Researcher: The surface this nanobody covers on DndE, a DNA sulfur modification protein, is mostly helical, with adjoining loops and a mix of hydrophobic and polar side chains.

The target is: MGFRLKTSIQTKEIFEELGSRMNLKPFALCKLAISISLSNSEPIENYESIDNNGLELNRQTITNQYDTLFKTLLEQHAGRHLSDDEYFPNQVKLHIDRGALMLKNRYNYSSNLEHFITQIVQENNNL

The starting binder is: DVQLVESGGGLVQAGGSLGLSCAASGTISTLSWVGWYRQAPGKQREMVATSLVAGLIVYADSAKGRFTISRDNAKNTVYLQMNSLKPEDTAVYYCNYLDLRSRSPDDDYWGQGTQVTVSS

Folding the sequences together gives this model.
């Protein structure tokens, strides 16, 4: 159903900064942001994304052959079935925007890029 | 290029256990998703377990509570411990690796698969 989403302008700015520093393309940053957002148990419906003025990204570019995995991840996090429109673009956008802010905050408190990467890939002992 | 080789498959009685390994020929990126999928004859490939960044692990409902995914970054190896096996778990099991630093969204890697057969 939905083919595209637009991030917040804040997410665009975060992805430009982190993309340059980490040599990551926006589609990789989306996967990273979604993963970080999913580690936060707060319901995504409580997150208020204030605009749609950022990056425009295609569903194919974000999810590709992993679309079913993404939907499973978001449904398990929500604790319920999601219709296709609730899943994409609605909840995917919210997870990207929330995850981008979480990434920026973790990056800002890290001593260097290597420490930042180590913290975002650590196993369960830091949850 | 990374090549993935699964091992540990075989024949096991229902109720038994089996440990699968997936060895990578090169360094597995720390910024990566790794997973196990399976495909039974005449069925579509399905996700069994995926290990994401930030310590997030997801299991299919059919695997939850019975299977455990883990990784050993020093050995570039991903594991799937399967307990309480059922005949319905009979399938070819594939490991999967997606490097988040890849230049293309469709640059992922798959192993050749290892057969798991659970007899009643």

Numbering runs sequentially along each chain, without an antibody scheme.

Modeller: Every structure and binding outcome here is a computed prediction rather than a measurement.

Researcher: Binder L98, in CDR3, rests against target K31 and Y66. Briefly, how does L98F change binding?

Modeller: It leaves predicted binding as is. Phenylalanine keeps both partners and reaches target F27, but binder W33 loses its hydrogen bond to target S35, so gains and losses may cancel.

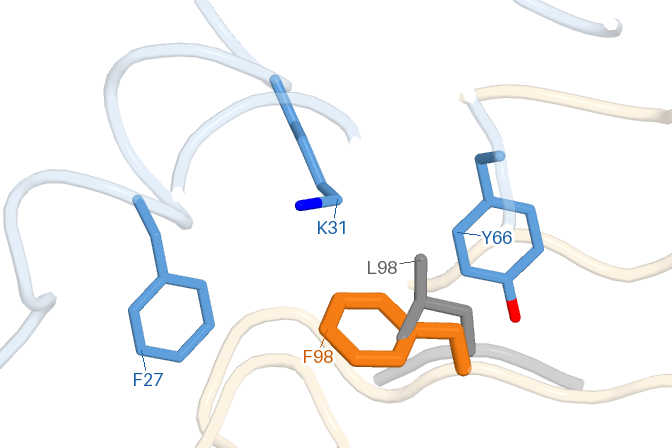
L98F with target F27, K31 and Y66, showing the old side chain in gray, the new in orange and target residues in blue. Only one of the repeated predictions is pictured each time, with dashes for its possible hydrogen bonds; the text goes by what most predictions agree on, which may be fewer bonds.

Researcher: Binder T50, in CDR2, touches target L69. Should T50L be avoided?

Modeller: Not necessarily; it is predicted to be neutral. Leucine meets the same residue, while binder L52 loses target L73, so the added bulk seems to buy nothing.

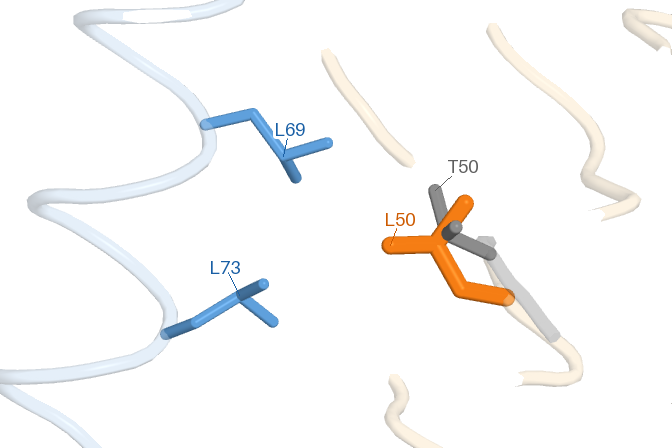
T50L with target L69 and L73.

Researcher: Binder R101, in CDR3, lies against target L24. Does R101M strengthen binding?

Modeller: No, modelled binding stays about the same. Methionine keeps that contact, which suggests it needs no charge.

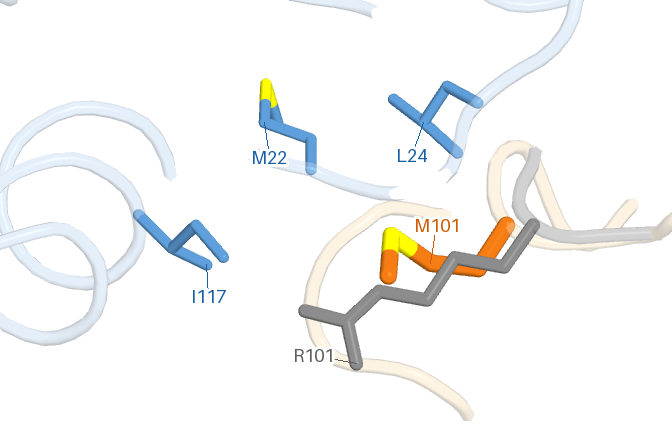
R101M with target M22, L24 and I117.

Researcher: Binder W33, in CDR1, contacts target K31, L69 and F70 and hydrogen-bonds to S35. W33F would impair recognition. True?

Modeller: Not true; predicted recognition holds steady. Phenylalanine retains only target K31 and F70, so a smaller aromatic ring apparently suffices.

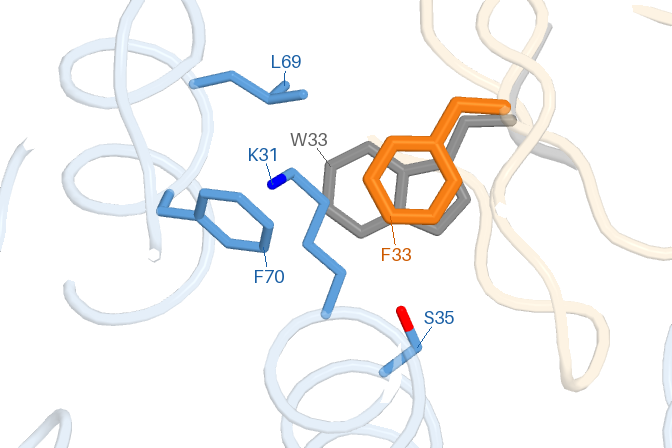
W33F with target K31, S35, L69 and F70.

Researcher: Back at binder R101, beside target L24, what would you anticipate from R101K?

Modeller: Essentially no change in predicted binding. Lysine also reaches target L24, probably through the hydrocarbon stretch it shares with arginine.

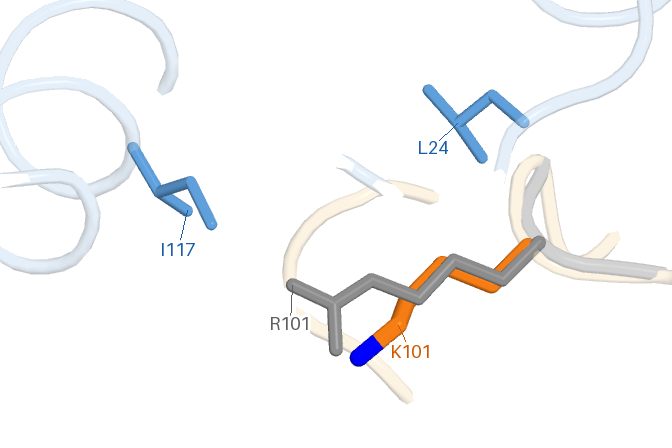
R101K with target L24 and I117.

Researcher: Binder L31, in CDR1, sits against target I117 and V121. What does L31W do to binding?

Modeller: It erodes predicted binding. Tryptophan keeps target I117 and reaches M22, L24 and L113, but V121 loses contact with binder positions 30 and 31. CDR2 contacts also rearrange, suggesting that the large ring shifts how the binder sits.

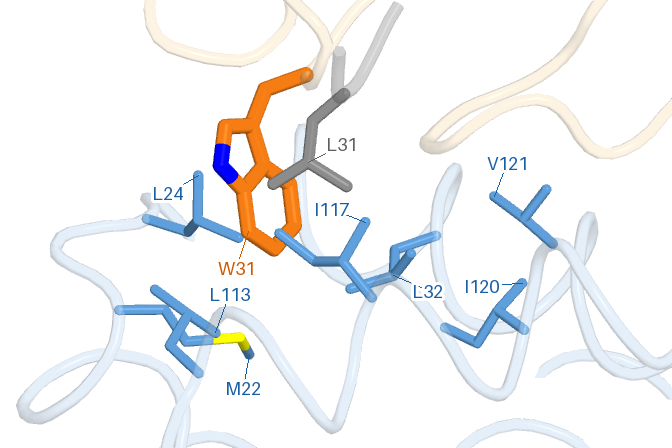
L31W with target M22, L24, L113, I117 and V121.

Researcher: Binder L52, in CDR2, contacts target L73, while R103 in CDR3 grazes target K25 and F27. Should L52Y with R103S be avoided?

Modeller: Yes, predicted binding drops. Tyrosine adds target L69, and the serine's backbone hydrogen-bonds to target K25. Those gains don't explain the decline, and neither substitution can be blamed alone.

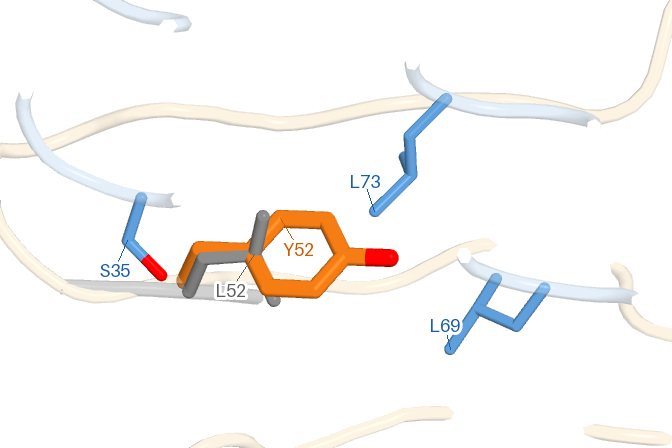
L52Y with target S35, L69 and L73.

Researcher: Binder G55, in CDR2, only brushes target Q122 and E123. Does G55S strengthen binding?

Modeller: No, computed binding is much the same. Serine meets target N124, apparently too modest a contact to matter.

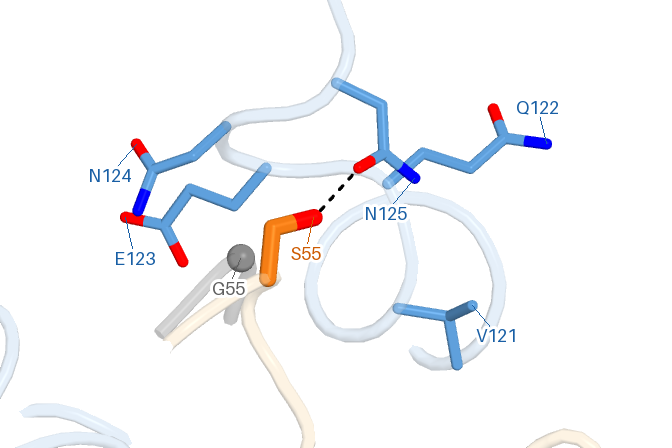
G55S with target Q122, E123 and N124.

Researcher: In CDR3, binder L100 contacts target K31 and L32, while binder P105 touches target F27 and makes a backbone hydrogen bond to N64. L100R with P105G would impair recognition. True?

Modeller: True, predicted recognition is far worse, and this candidate has no reliable bound arrangement. Arginine near target K31 might be repelled, or glycine might loosen the loop, but both are guesses.

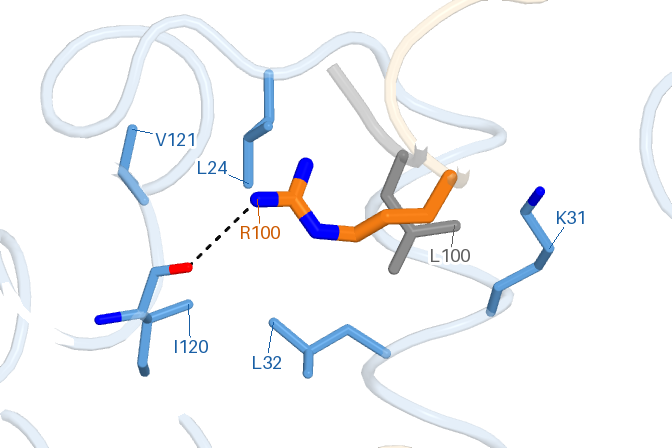
L100R with target L24, K31 and L32.

Researcher: Binder A54, in CDR2, shares a backbone hydrogen bond with target I120. What would you expect from A54E?

Modeller: A decline in predicted binding. That bond disappears, binder V53 loses target L32, and the glutamate lies near target E123. Repulsion between the negative charges is a likely cause.

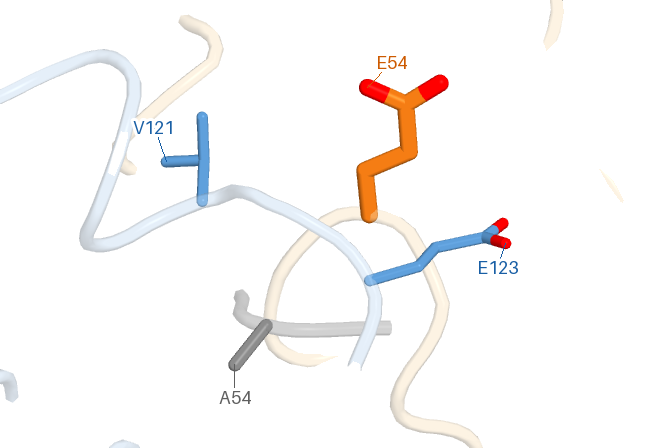
A54E with target V121 and E123, the old binder laid onto the new pose.

Researcher: Returning to binder P105, with its contacts to target F27 and N64, how does P105M change binding?

Modeller: Modelled binding is essentially unchanged, so the starting design remains the current lead. Methionine keeps both contacts and adds target T61. Proline's rigid ring seems dispensable.

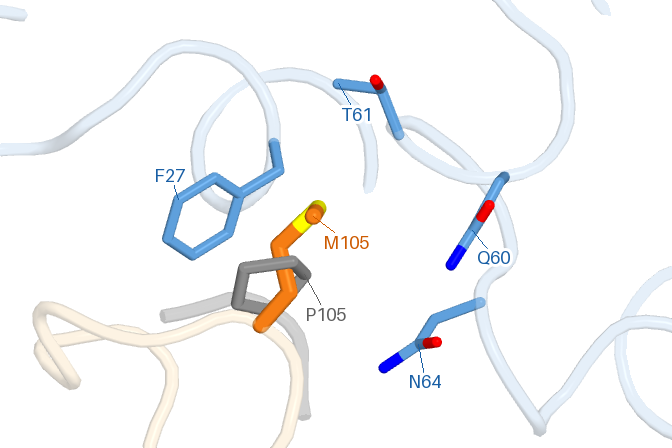
P105M with target F27, T61 and N64.

Researcher: Binder V53, in CDR2, touches target L32, and S102 in CDR3 skims target F27. Should V53T with S102G be avoided?

Modeller: No, the pair boosts predicted binding, and this candidate becomes the current lead. Threonine keeps target L32 and hydrogen-bonds to S35, which loses its bond to binder W33. Glycine still skims target F27. New backbone bonds join binder G55 to target V121 and binder P105 to target K31. The added hydroxyl or a freer loop could be responsible; their effects aren't separated.

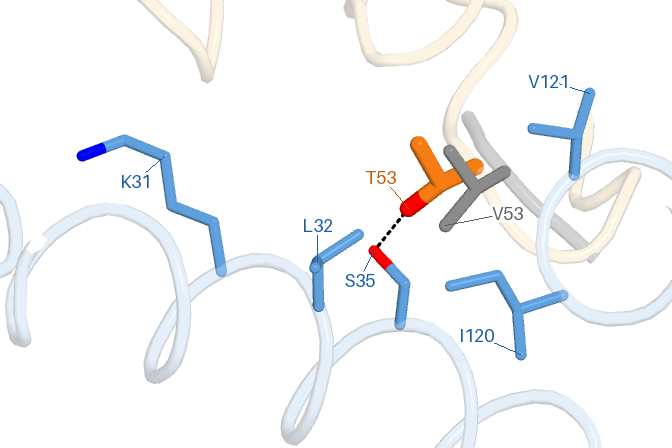
V53T with target K31, L32, S35 and V121.

Researcher: In CDR2, binder L52 contacts target L73, and the backbone of binder Y59 hydrogen-bonds to target Q76. Does L52F with Y59F strengthen binding?

Modeller: No, predicted binding gets weaker. Binder F52 adds target L69, but F59 hardly reaches target Q76, and binder D106 loses a hydrogen bond to target Q65. The lost bonds may outweigh the extra packing, though either substitution could be the cause.

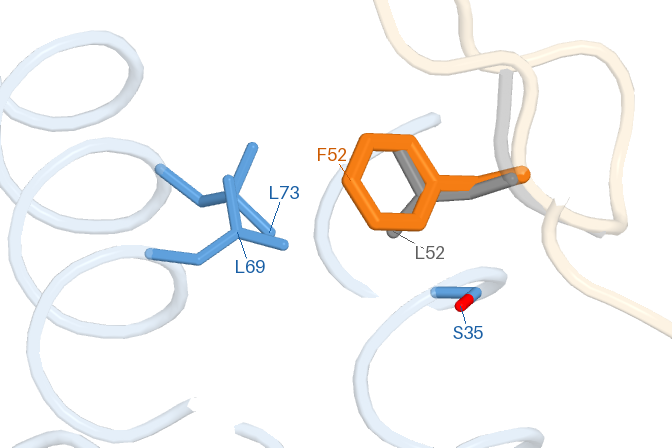
L52F with target S35, L69 and L73.

Researcher: Binder A54 now touches target S35 and I36, with backbone bonds to I120 and V121. What would you anticipate from A54T?

Modeller: An improvement in predicted binding, so it joins the current lead. Threonine keeps target S35 and I36, adds E123, and moves its backbone bonding to N124. Binder W33 takes back the bond to target S35 from binder T53, while binder T30 and G55 loosen from target V121. A small, uncharged side chain probably fits beside target E123 where glutamate does not.

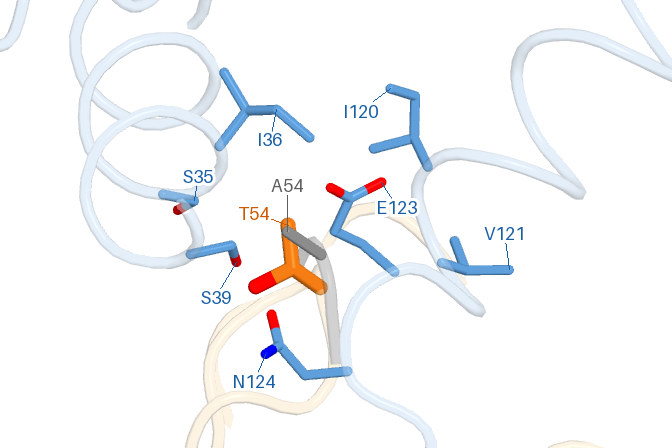
A54T with target S35, I36, E123 and N124.

Researcher: Binder L100 still lies against target K31 and L32. L100S would impair recognition. True?

Modeller: Not true; modelled recognition stays steady. Serine only grazes target L24, A28 and K31, and other CDR3 contacts loosen, but binder W110 gains target Y66, perhaps compensating. Leucine's packing seems inessential in this design.

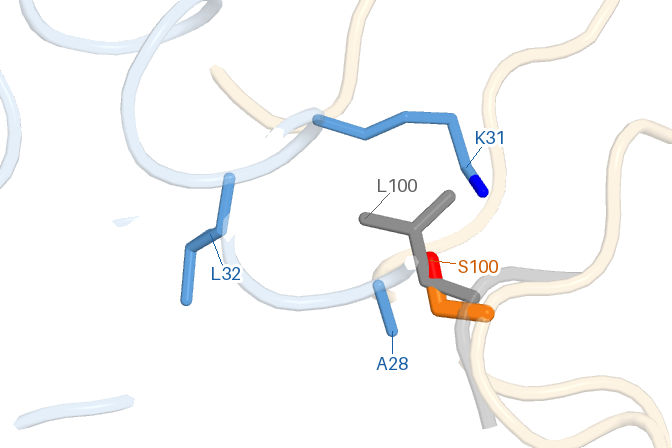
L100S with target A28, K31 and L32.

Researcher: Binder T30, in CDR1, now scarcely reaches target I117 and V121. How does T30I affect binding?

Modeller: It leaves predicted binding where it is. Isoleucine settles against both hydrophobic residues, and the contacts don't explain why that brings no gain.

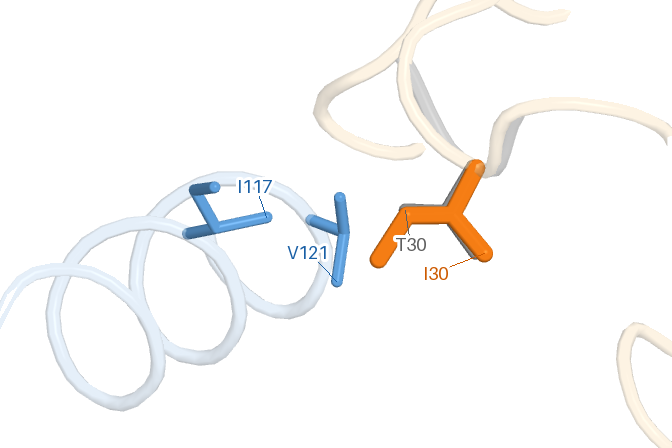
T30I with target I117 and V121.

Researcher: Binder L56, in CDR2, contacts target L38 and N124. Should L56Y be avoided?

Modeller: No, it boosts predicted binding and is carried forward. Tyrosine keeps target L38, trades N124 for L73 and hydrogen-bonds to Q76. Nearby, binder T54 bonds to the backbone of target S35, and binder V58 gains target T72. A ring tipped with a hydroxyl plausibly suits this patch of leucines bordered by glutamine.

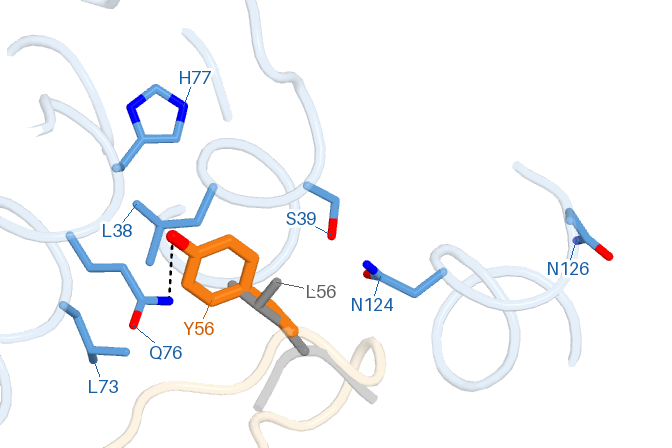
L56Y with target L38, L73, Q76 and N124.

Researcher: In CDR3, binder L100 contacts target K31 and L32, and binder S104 brushes target F27. Does L100D with S104L strengthen binding?

Modeller: No, predicted binding is far weaker, with no trustworthy placement to read contacts from. Since serine is tolerated at binder position 100, burying a charge there may be the problem, but S104L could also be responsible.

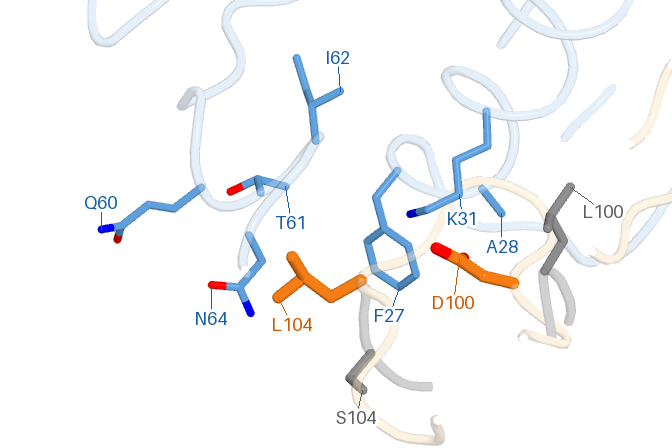
L100D and S104L with target F27, A28 and K31, the variant laid onto the earlier design's pose.

Researcher: Which design comes out best overall?

Modeller: The one carrying V53T, A54T, L56Y and S102G. Its predicted binding is far better than the starting design's, and its interface is modelled with confidence.

Its sequence is: DVQLVESGGGLVQAGGSLGLSCAASGTISTLSWVGWYRQAPGKQREMVATSLTTGYIVYADSAKGRFTISRDNAKNTVYLQMNSLKPEDTAVYYCNYLDLRGRSPDDDYWGQGTQVTVSS

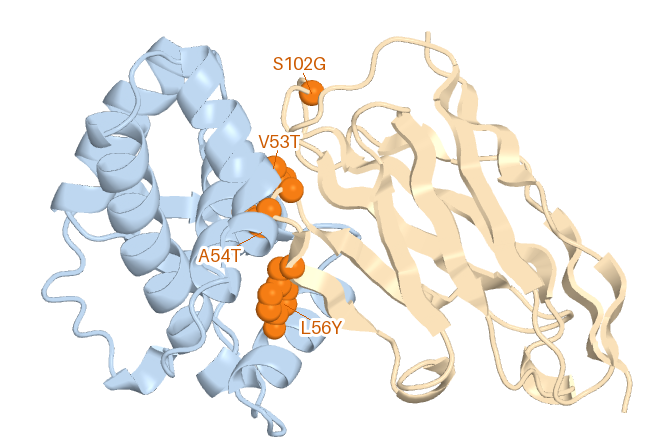
The final complex, with the target pale blue, the binder pale orange and side chains that differ from the start as orange spheres.

Researcher: What does this target want from a binder?

Modeller: The predictions favor CDR2 side chains that combine packing with hydrogen bonding. That means a small, uncharged threonine at 54 against target S35, I36 and S39, and tyrosine at 56 spanning target L38, L73 and Q76. Threonine at 53, against target L32, is favored in company with glycine at 102.

The rest of the interface rests on an aromatic residue at binder position 33, leucine at 52 beside target L73, and CDR3, where binder N96, L98, D106 and D108 surround target Y66. Extra hydrophobic bulk at binder positions 30, 50, 98 or 105 brings no predicted gain, and 101 accepts other long side chains.

The predictions disfavor tryptophan at binder position 31 and glutamate at 54. They also caution against aromatics at 52 and either charge at 100, though that evidence comes only from paired substitutions.